The target is the bacterial [ribosomal protein bS18]-alanine N-acetyltransferase: MDKLVIRDMGEEDILEVVNIEQVSFSTPWSEQSFLRELYRKYSIMKVAVFRDKIIGYICADYKFHEACILNLAVHPDYRRRGVATILMNNVINELKNRGCVFLYLKVRFSNTGAKEFYKRFGFKTESIRKKYYSNPDEDALVMMGRL

The starting binder is a nanobody, numbered sequentially along its chain: DVQLVESGGGLVQAGGSLRLSCAASGFTFSRYVMYWGRQAPGKGREWVSGISPRSGITAYASSVKGRFTISRDNAKNTLYLQMNNLKPEDTALYYCVKNLNPAGGGGGDGRFTYYWGQGTQVTVSS

Modelled complex:
């Protein structure tokens, strides 16, 4: 991915982001949810761009020394090519520069691939949120890492 | 009512040690990231150390790393700070600090709102 660019998300990106979101999750964020997060004071919203096409995105919020990854997805045709790793590293570096030390995220309890991905970044299991997800109903695994 | 009651401060010679405690009540202690913060005379508040609710992840400000150790006992609802090799610049009012929301809570402006205790004074003489 020699010409992959990570940049801030803008309003013009939202439709492409929503298209990826809808094919990536059974309970996708709405366009309005992305817009709300884009304008939140303490948010980080990034897109991965390849040949003028959005192929992935990451959304986080933070305050004080804590941060949360809210959403991370890669276009199906570009998965398993390191895009999620590049997005994660970009946001982790920005969060470190802002003084964050703890980073949370949630994944479906059954999502073994995502759990293994986050373990490579040093995340550990912290807790379980019962019936956090729907379609189908499922517990969330809360994972936490040090920045 | 959330309460954070710090104790264990005092006057100590440089190079000495102190152990601070924070008794917590009014919330489910084991669900929250806990911190120690401090405020030196004439300076703003700064963070000192933090500890995850249950996973054993700890973090330290560079000025105290290697000298201070944060720990917690969830059965006793108590947060600790072991301070070794104390220096005059460690003189400060030390606070127990809590996020108002549990770790991994939902989004929004309220996710990262912090409550500070009353503090316990640590004075390190040369």
């Amino acid at each position: 991915m020699d010409k992959l660019v990570i940049r801030d998300m803008g309003e013009e990106d939202i439709l492409e982001v929503v298209n990826i979101e809808q094919v990536s999750f059974s309970t996708p964020w709405s366009e309005q949810s992305f817009l709300r997060e884009l304008y939140r004071k303490y948010s980080i919203m990034k897109v991965a761009v390849f040949r003028d096409k959005i192929i992935g995105y990451i959304c986080a919020d933070y305050k004080f020394h804590e941060a949360c990854i809210l959403n991370l997805a890669v276009h199906p045709d570009y998965r398993r090519r390191g895009v999620a790793t590049i997005l994660m590293n970009n946001v982790i570096n920005e969060l470190k520069n802002r003084g964050c030390v703890f980073l949370y995220l949630k994944v479906r309890f059954s999502n073994t691939g995502a759990k293994e991905f986050y373990k490579r970044f040093g995340f550990k299991t912290e807790s379980i949120r019962k019936k956090y997800y729907s379609n189908p109903d499922e517990d969330a695994l809360v994972m936490m890492g040090r920045l | 009512d959330v309460q954070l009651v710090e104790s264990g401060g005092g006057l100590v010679q440089a190079g000495g040690s102190l152990r601070l405690s924070c008794a917590a009540s009014g919330f489910t202690f084991s669900r929250y990231v806990m911190y120690w913060g401090r405020q030196a005379p004439g300076k703003g508040r700064e963070w000192v150390s933090g500890i995850s609710p249950r996973s054993g992840i700890t973090a330290y400000a560079s000025s105290v790393k290697g000298r201070f150790t944060i720990s917690r006992d969830n059965a006793k609802n108590t947060l600790y700070l072991q301070m070794n090799n104390l220096k005059p610049e460690d003189t400060a009012l030390y606070y127990c600090v809590k996020n108002l929301n549990p770790a991994g809570g939902g989004g929004g402006d309220g996710r990262f709102t912090y409550y500070w205790g009353q503090g316990t004074q640590v004075t390190v003489s040369s």

All structures and binding effects described here are computed predictions, not measurements.

In round 1, what is changing the binder's valine 33 to glutamine, serine 52 to isoleucine and glycine 104 to aspartate likely to do to binding? Likely diminish it. Val33 rests against the target's Glu66, Phe102 and Tyr104, and polar glutamine trades all three for Met144. Ile52 touches more of the target than serine does, but Asp104 gives up glycine's backbone hydrogen bond to target Lys106 and lies against Arg129. The starting design remains the current lead.

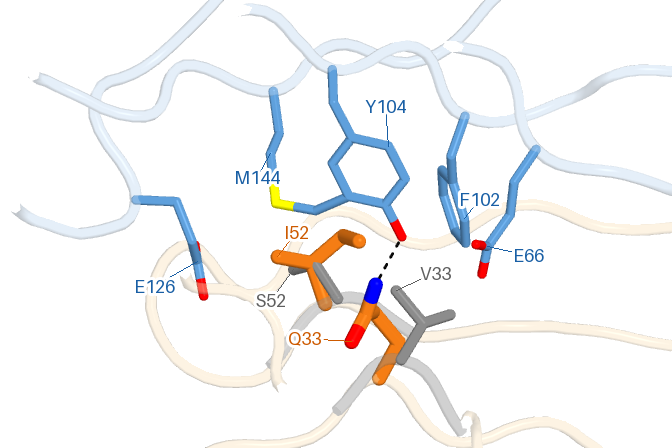
Valine 33 to glutamine and serine 52 to isoleucine, with old side chains gray, new ones orange, and target residues including Phe102 and Met144 blue. Each close-up shows one of several predicted models, with close polar atoms joined by dashes; the discussion ignores those that don't recur across predictions.

Should we expect serine 52 to tyrosine, isoleucine 57 to tyrosine and glycine 108 to lysine to boost binding? No, expect a steep decline. The variant cannot be placed reliably on the target. Ser52 and Ile57 both lie against target Met144, where two aromatic rings may not fit, and Gly108 grazes target Arg40, which could repel a lysine.

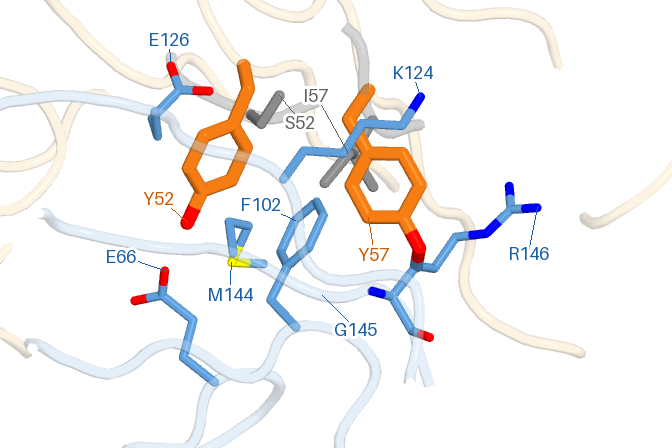
Serine 52 and isoleucine 57 to tyrosine, near target Phe102, Glu126 and Met144.

Is it true that tyrosine 114 to leucine would leave binding unaffected? No, binding is predicted to rise. In CDR3, Tyr114 lies against target Phe64 and hydrogen-bonds to Glu66. Leucine loses that bond but keeps Phe64, which the binder's Phe112 now touches too. A nonpolar side chain apparently suffices here, though the contacts do not fully explain the gain. This variant becomes the current lead.

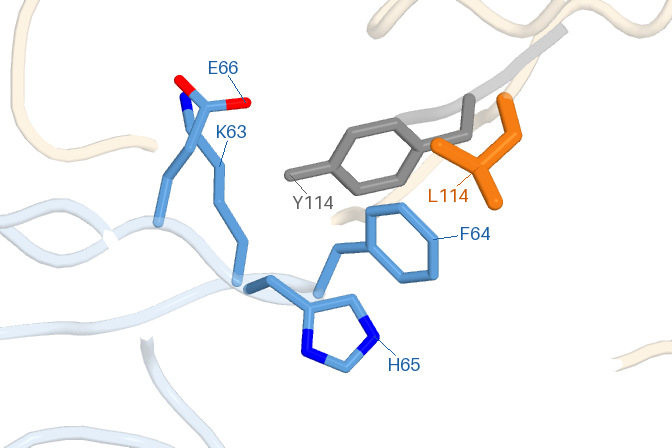
Tyrosine 114 to leucine, beside target Phe64 and Glu66.

Is a variant with tyrosine 35 to arginine, glycine 110 to aspartate and phenylalanine 112 to valine a downgrade from the current lead? Yes, a large predicted downgrade, with no dependable bound arrangement. Tyr35 in CDR1 nestles against the target's Phe64, His65 and Phe102 and hydrogen-bonds to Glu66, while Phe112 covers Lys63 and Phe64. Removing both rings plausibly dismantles this patch, although the new charge at 110, previously a marginal contact, may contribute.

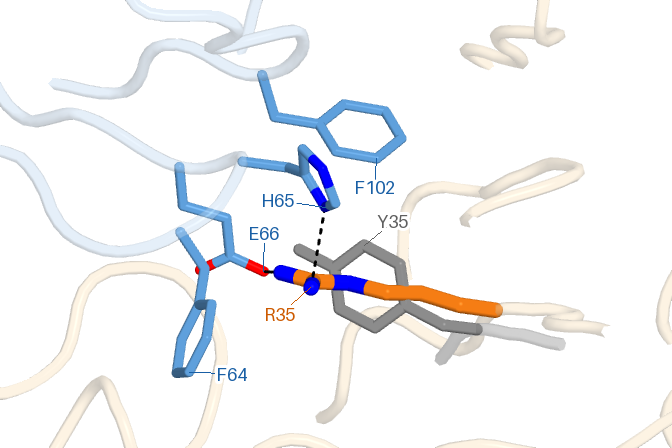
Tyrosine 35 to arginine, among target Phe64, His65, Glu66 and Phe102.

Glycine 106 to asparagine: good idea or bad idea for binding? Neither, really, as predicted binding holds steady. Glycine only brushes target Lys63, and asparagine only brushes Tyr132, so there is little to gain or lose. The substitution is not kept.

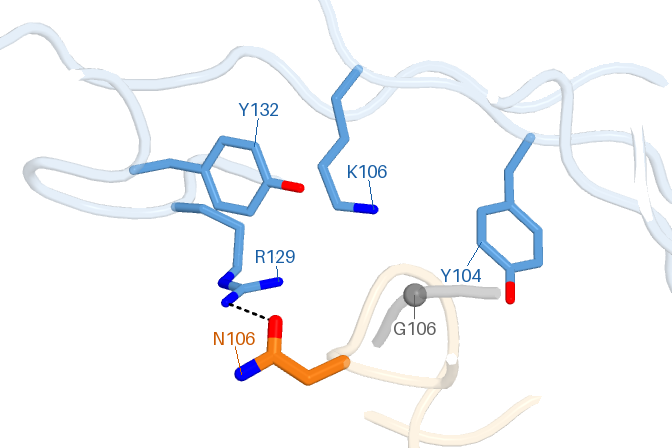
Glycine 106 to asparagine, near target Arg129 and Tyr132.

Do tyrosine 35 to leucine, proline 53 to arginine and alanine 59 to leucine leave the target bound more firmly? No, far less firmly in the prediction, which yields no credible complex. Leucine cannot supply Tyr35's hydrogen bond to target Glu66. Pro53, against target Glu126 and Met144, and Ala59, against Val101, are compact residues whose replacements may crowd the surface.

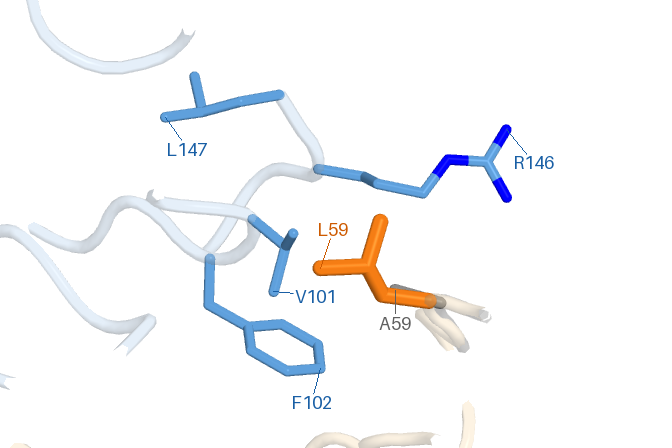
Alanine 59 to leucine, laid onto the earlier design's pose near target Val101, Phe102 and Arg146.

In round 7, what are tyrosine 35 to arginine, isoleucine 57 to leucine and glycine 107 to tyrosine likely to do? Likely weaken binding sharply. Arg35 forms a salt bridge with target Glu66 but abandons Phe64, His65 and Phe102. Leu57 loses the target's Phe102 and Arg146, while Tyr107 finds Leu70. Every variant lacking Tyr35 has fared badly, suggesting that charge cannot replace its ring, though it is never changed alone.

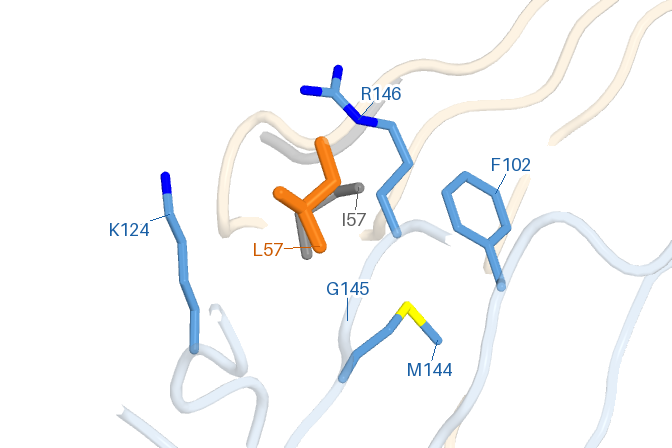
Isoleucine 57 to leucine, beside target Lys124, Met144 and Gly145.

Should we expect valine 33 to leucine to strengthen binding? No, expect essentially no change. The longer side chain stays on target Phe102 and exchanges Glu66 for Met144, apparently an even trade along a largely nonpolar surface. The current lead keeps valine.

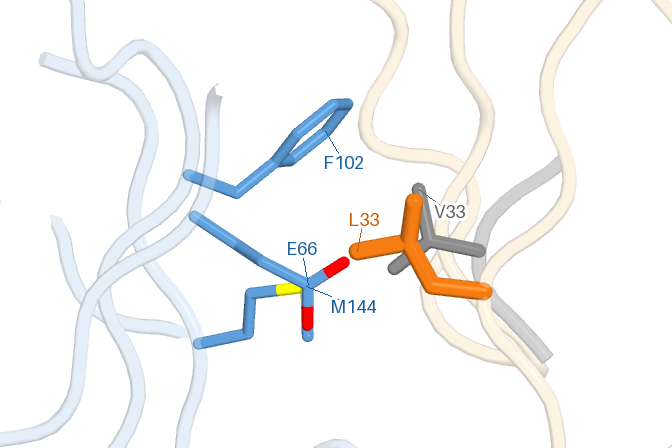
Valine 33 to leucine, near target Glu66, Phe102 and Met144.

Would asparagine 101 to leucine, glycine 106 to glutamate and glycine 107 to tryptophan leave binding unaffected? No, modelled binding rises. Gly107 has no lasting contact, whereas tryptophan spreads across the target's Asp61, Tyr62, Lys63, Glu66, Ala67, Cys68 and Tyr104. Glu106 adds a hydrogen bond to target Tyr132, and Leu101 makes no persistent contact. The broad indole ring is a plausible source of the gain, but it is not tested alone. All three substitutions enter the current lead.

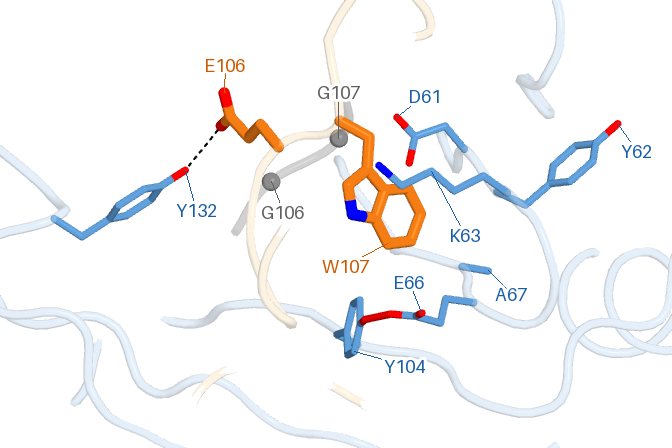
Glycine 107 to tryptophan and glycine 106 to glutamate, with target Asp61, Lys63, Tyr104 and Tyr132.

Should serine 52 to isoleucine, proline 102 to valine and glutamate 106 to leucine be considered a downgrade? Yes, the computed downgrade is large. Leucine cannot keep Glu106's hydrogen bond to target Tyr132. Ile52 adds the target's Phe102 and Glu126, but neighbouring Ile57 comes off Met144. The binder's Pro102 hardly engages the target, yet replacing it may loosen CDR3.

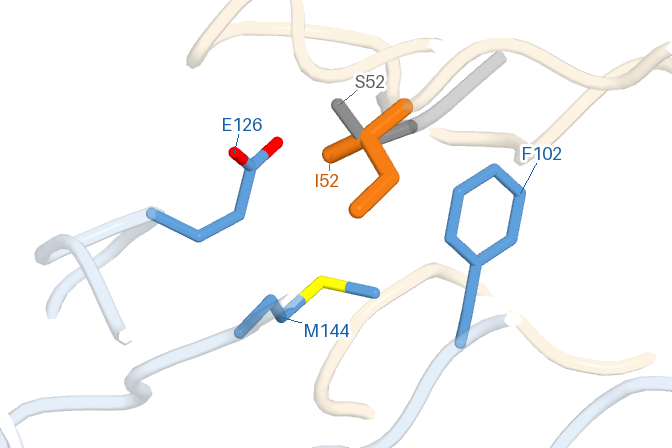
Serine 52 to isoleucine, against target Phe102, Glu126 and Met144.

Are isoleucine 57 to leucine, threonine 58 to serine and asparagine 99 to serine good or bad for binding? Good, since predicted affinity rises. Leu57 keeps the target's Lys124, Met144 and Gly145 but releases Phe102 and Arg146. Ser58 makes a backbone hydrogen bond to that arginine, which threonine only skims, and Ala59 settles against it too. Ser99 preserves asparagine's hydrogen bond to target Glu66. CDR2 may simply sit better this way, and all three are carried forward.

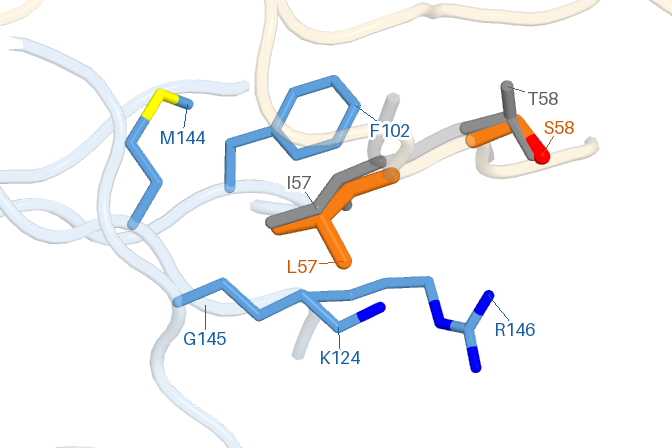
Isoleucine 57 to leucine and threonine 58 to serine, along target Met144, Gly145 and Arg146.

Does serine 52 to isoleucine, on its own, hold the target more firmly than the current lead does? No, less firmly, by prediction. Isoleucine again adds target Phe102 and Glu126 to serine's Met144 contact. However, the binder's Leu57 leaves Lys124 and Met144, and its Ser55 sits less snugly on Glu126. The extra bulk seems to displace its neighbours.

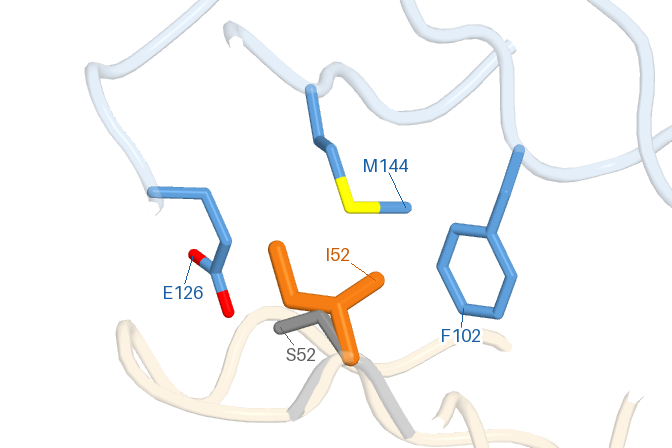
Serine 52 to isoleucine, near target Phe102, Glu126 and Met144.

In round 13, what is the likely effect of serine 55 to glycine, glycine 108 to isoleucine and leucine 114 to methionine? Binding likely falls a long way. Ser55 holds target Glu126 through backbone and side-chain hydrogen bonds, and glycine lets go, although the binder's Arg54 picks up that residue. Ile108 loses glycine's backbone bond to target Arg40. Met114 still touches Phe64, so the other two substitutions are likelier causes.

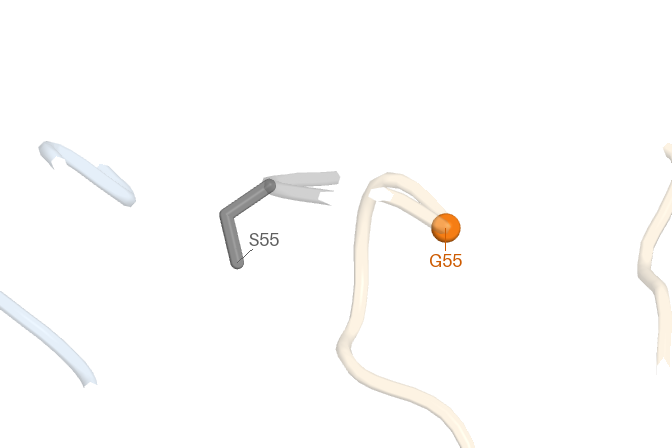
Serine 55 to glycine, with the old binder laid onto the new pose and no target residue near enough to draw.

Should we expect a boost from leucine 57 to isoleucine, glutamate 106 to glycine and tryptophan 107 to glycine? No, expect a decline. Ile57 regains the target's Phe102 and Arg146. The glycines, however, forfeit the bond to target Tyr132 and nearly all of tryptophan's footprint, including hydrogen bonds to Lys63 and Tyr104. This supports the value of the 106–107 pair without separating its members.

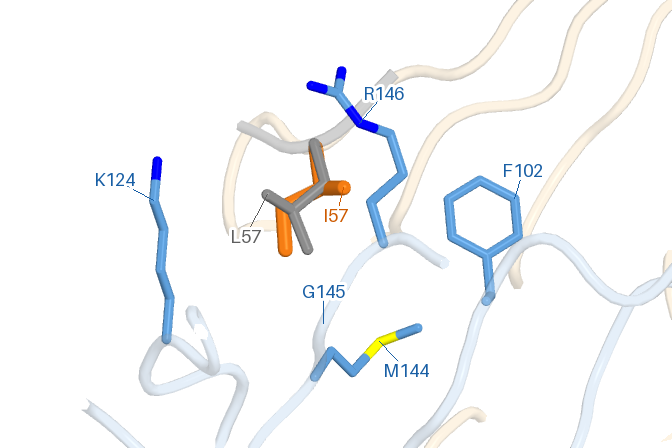
Leucine 57 to isoleucine, with target Phe102, Lys124, Met144 and Arg146.

Is it true that serine 55 to threonine, proline 102 to valine and glutamate 106 to leucine would make no difference? No, predicted binding drops heavily. Threonine keeps a side-chain hydrogen bond to target Glu126 but loses the backbone one, and Leu106 cannot bond to Tyr132. Val102 touches target Tyr104, while the binder's Trp107 stops resting on it and its Gly104 loses the bond to Lys106, suggesting a disturbed CDR3.

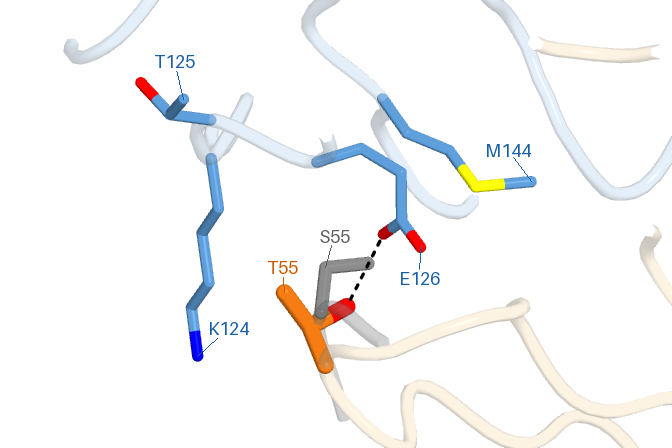
Serine 55 to threonine, beside target Thr125 and Glu126.

Do proline 53 to leucine, leucine 57 to isoleucine and glycine 110 to lysine amount to a downgrade? Yes, a severe one in the prediction. Leu53 makes a backbone hydrogen bond to target Glu126 but gives up proline's contact with Met144, and the binder's Ser55 loses Glu126 entirely. Ile57 shifts toward target Phe102 and Arg146, and Lys110 finds no partner. Proline may help shape the turn that presents Ser55.

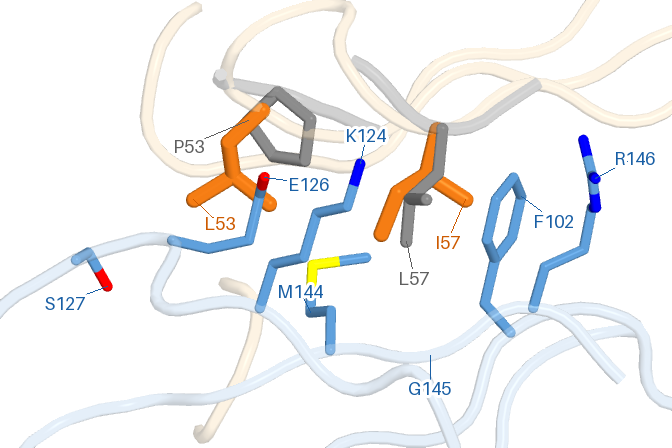
Proline 53 to leucine and leucine 57 to isoleucine, near target Glu126, Met144 and Arg146.

Serine 52 to asparagine: good idea or bad idea? Bad idea, as modelled binding drops greatly. Asparagine keeps target Met144 and adds a hydrogen bond to Glu126. Yet Ser55 fits less closely against Glu126, Leu57 leaves Met144, and Ala59 leaves target Val101. Since polar asparagine and nonpolar isoleucine each hurt alone, size probably matters more than polarity here.

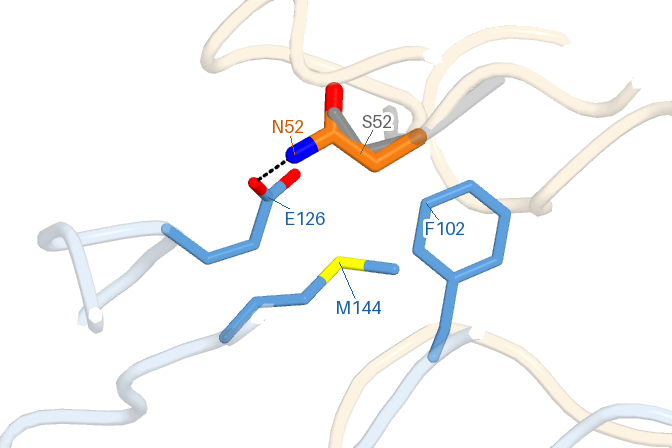
Serine 52 to asparagine, with target Phe102, Glu126 and Met144.

The best design overall comes from round 11. It carries Leu57, Ser58, Ser99, Leu101, Glu106, Trp107 and Leu114, has a confidently modelled interface, and is predicted to bind far better than the start: DVQLVESGGGLVQAGGSLRLSCAASGFTFSRYVMYWGRQAPGKGREWVSGISPRSGLSAYASSVKGRFTISRDNAKNTLYLQMNNLKPEDTALYYCVKSLLPAGGEWGDGRFTLYWGQGTQVTVSS

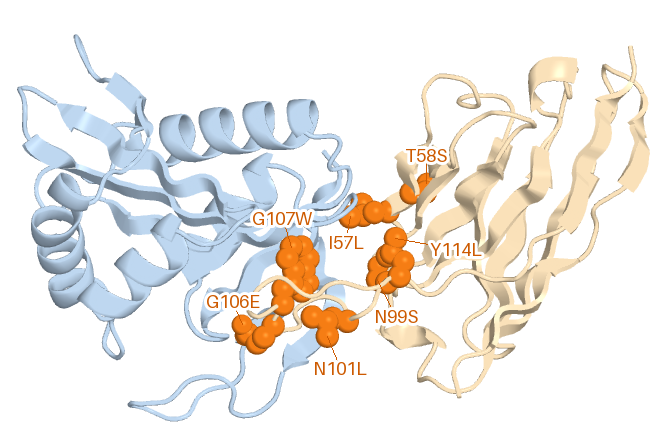
The final complex, with the target pale blue, the binder pale orange and the side chains changed from the start as orange spheres.

Against the target's Phe64, His65, Glu66 and Phe102, the predictions favor a binder with aromatic Tyr35 and Phe112, leucine at 114, valine or leucine at 33, and a hydrogen-bonding side chain at 99. In CDR3 they favor tryptophan at 107, covering target Asp61 to Lys63 and Tyr104, paired with glutamate at 106 for Tyr132. Along the target's Glu126 and Met144 to Arg146, they favor a compact CDR2 with Ser52, Pro53, Ser55, Leu57, Ser58 and Ala59.

The clearest thing to avoid is a larger side chain at 52, even one that adds contacts. Replacing the binder's Tyr35, Pro53, Ser55, Pro102 or Gly108 also looks costly, though that evidence comes only from combined substitutions.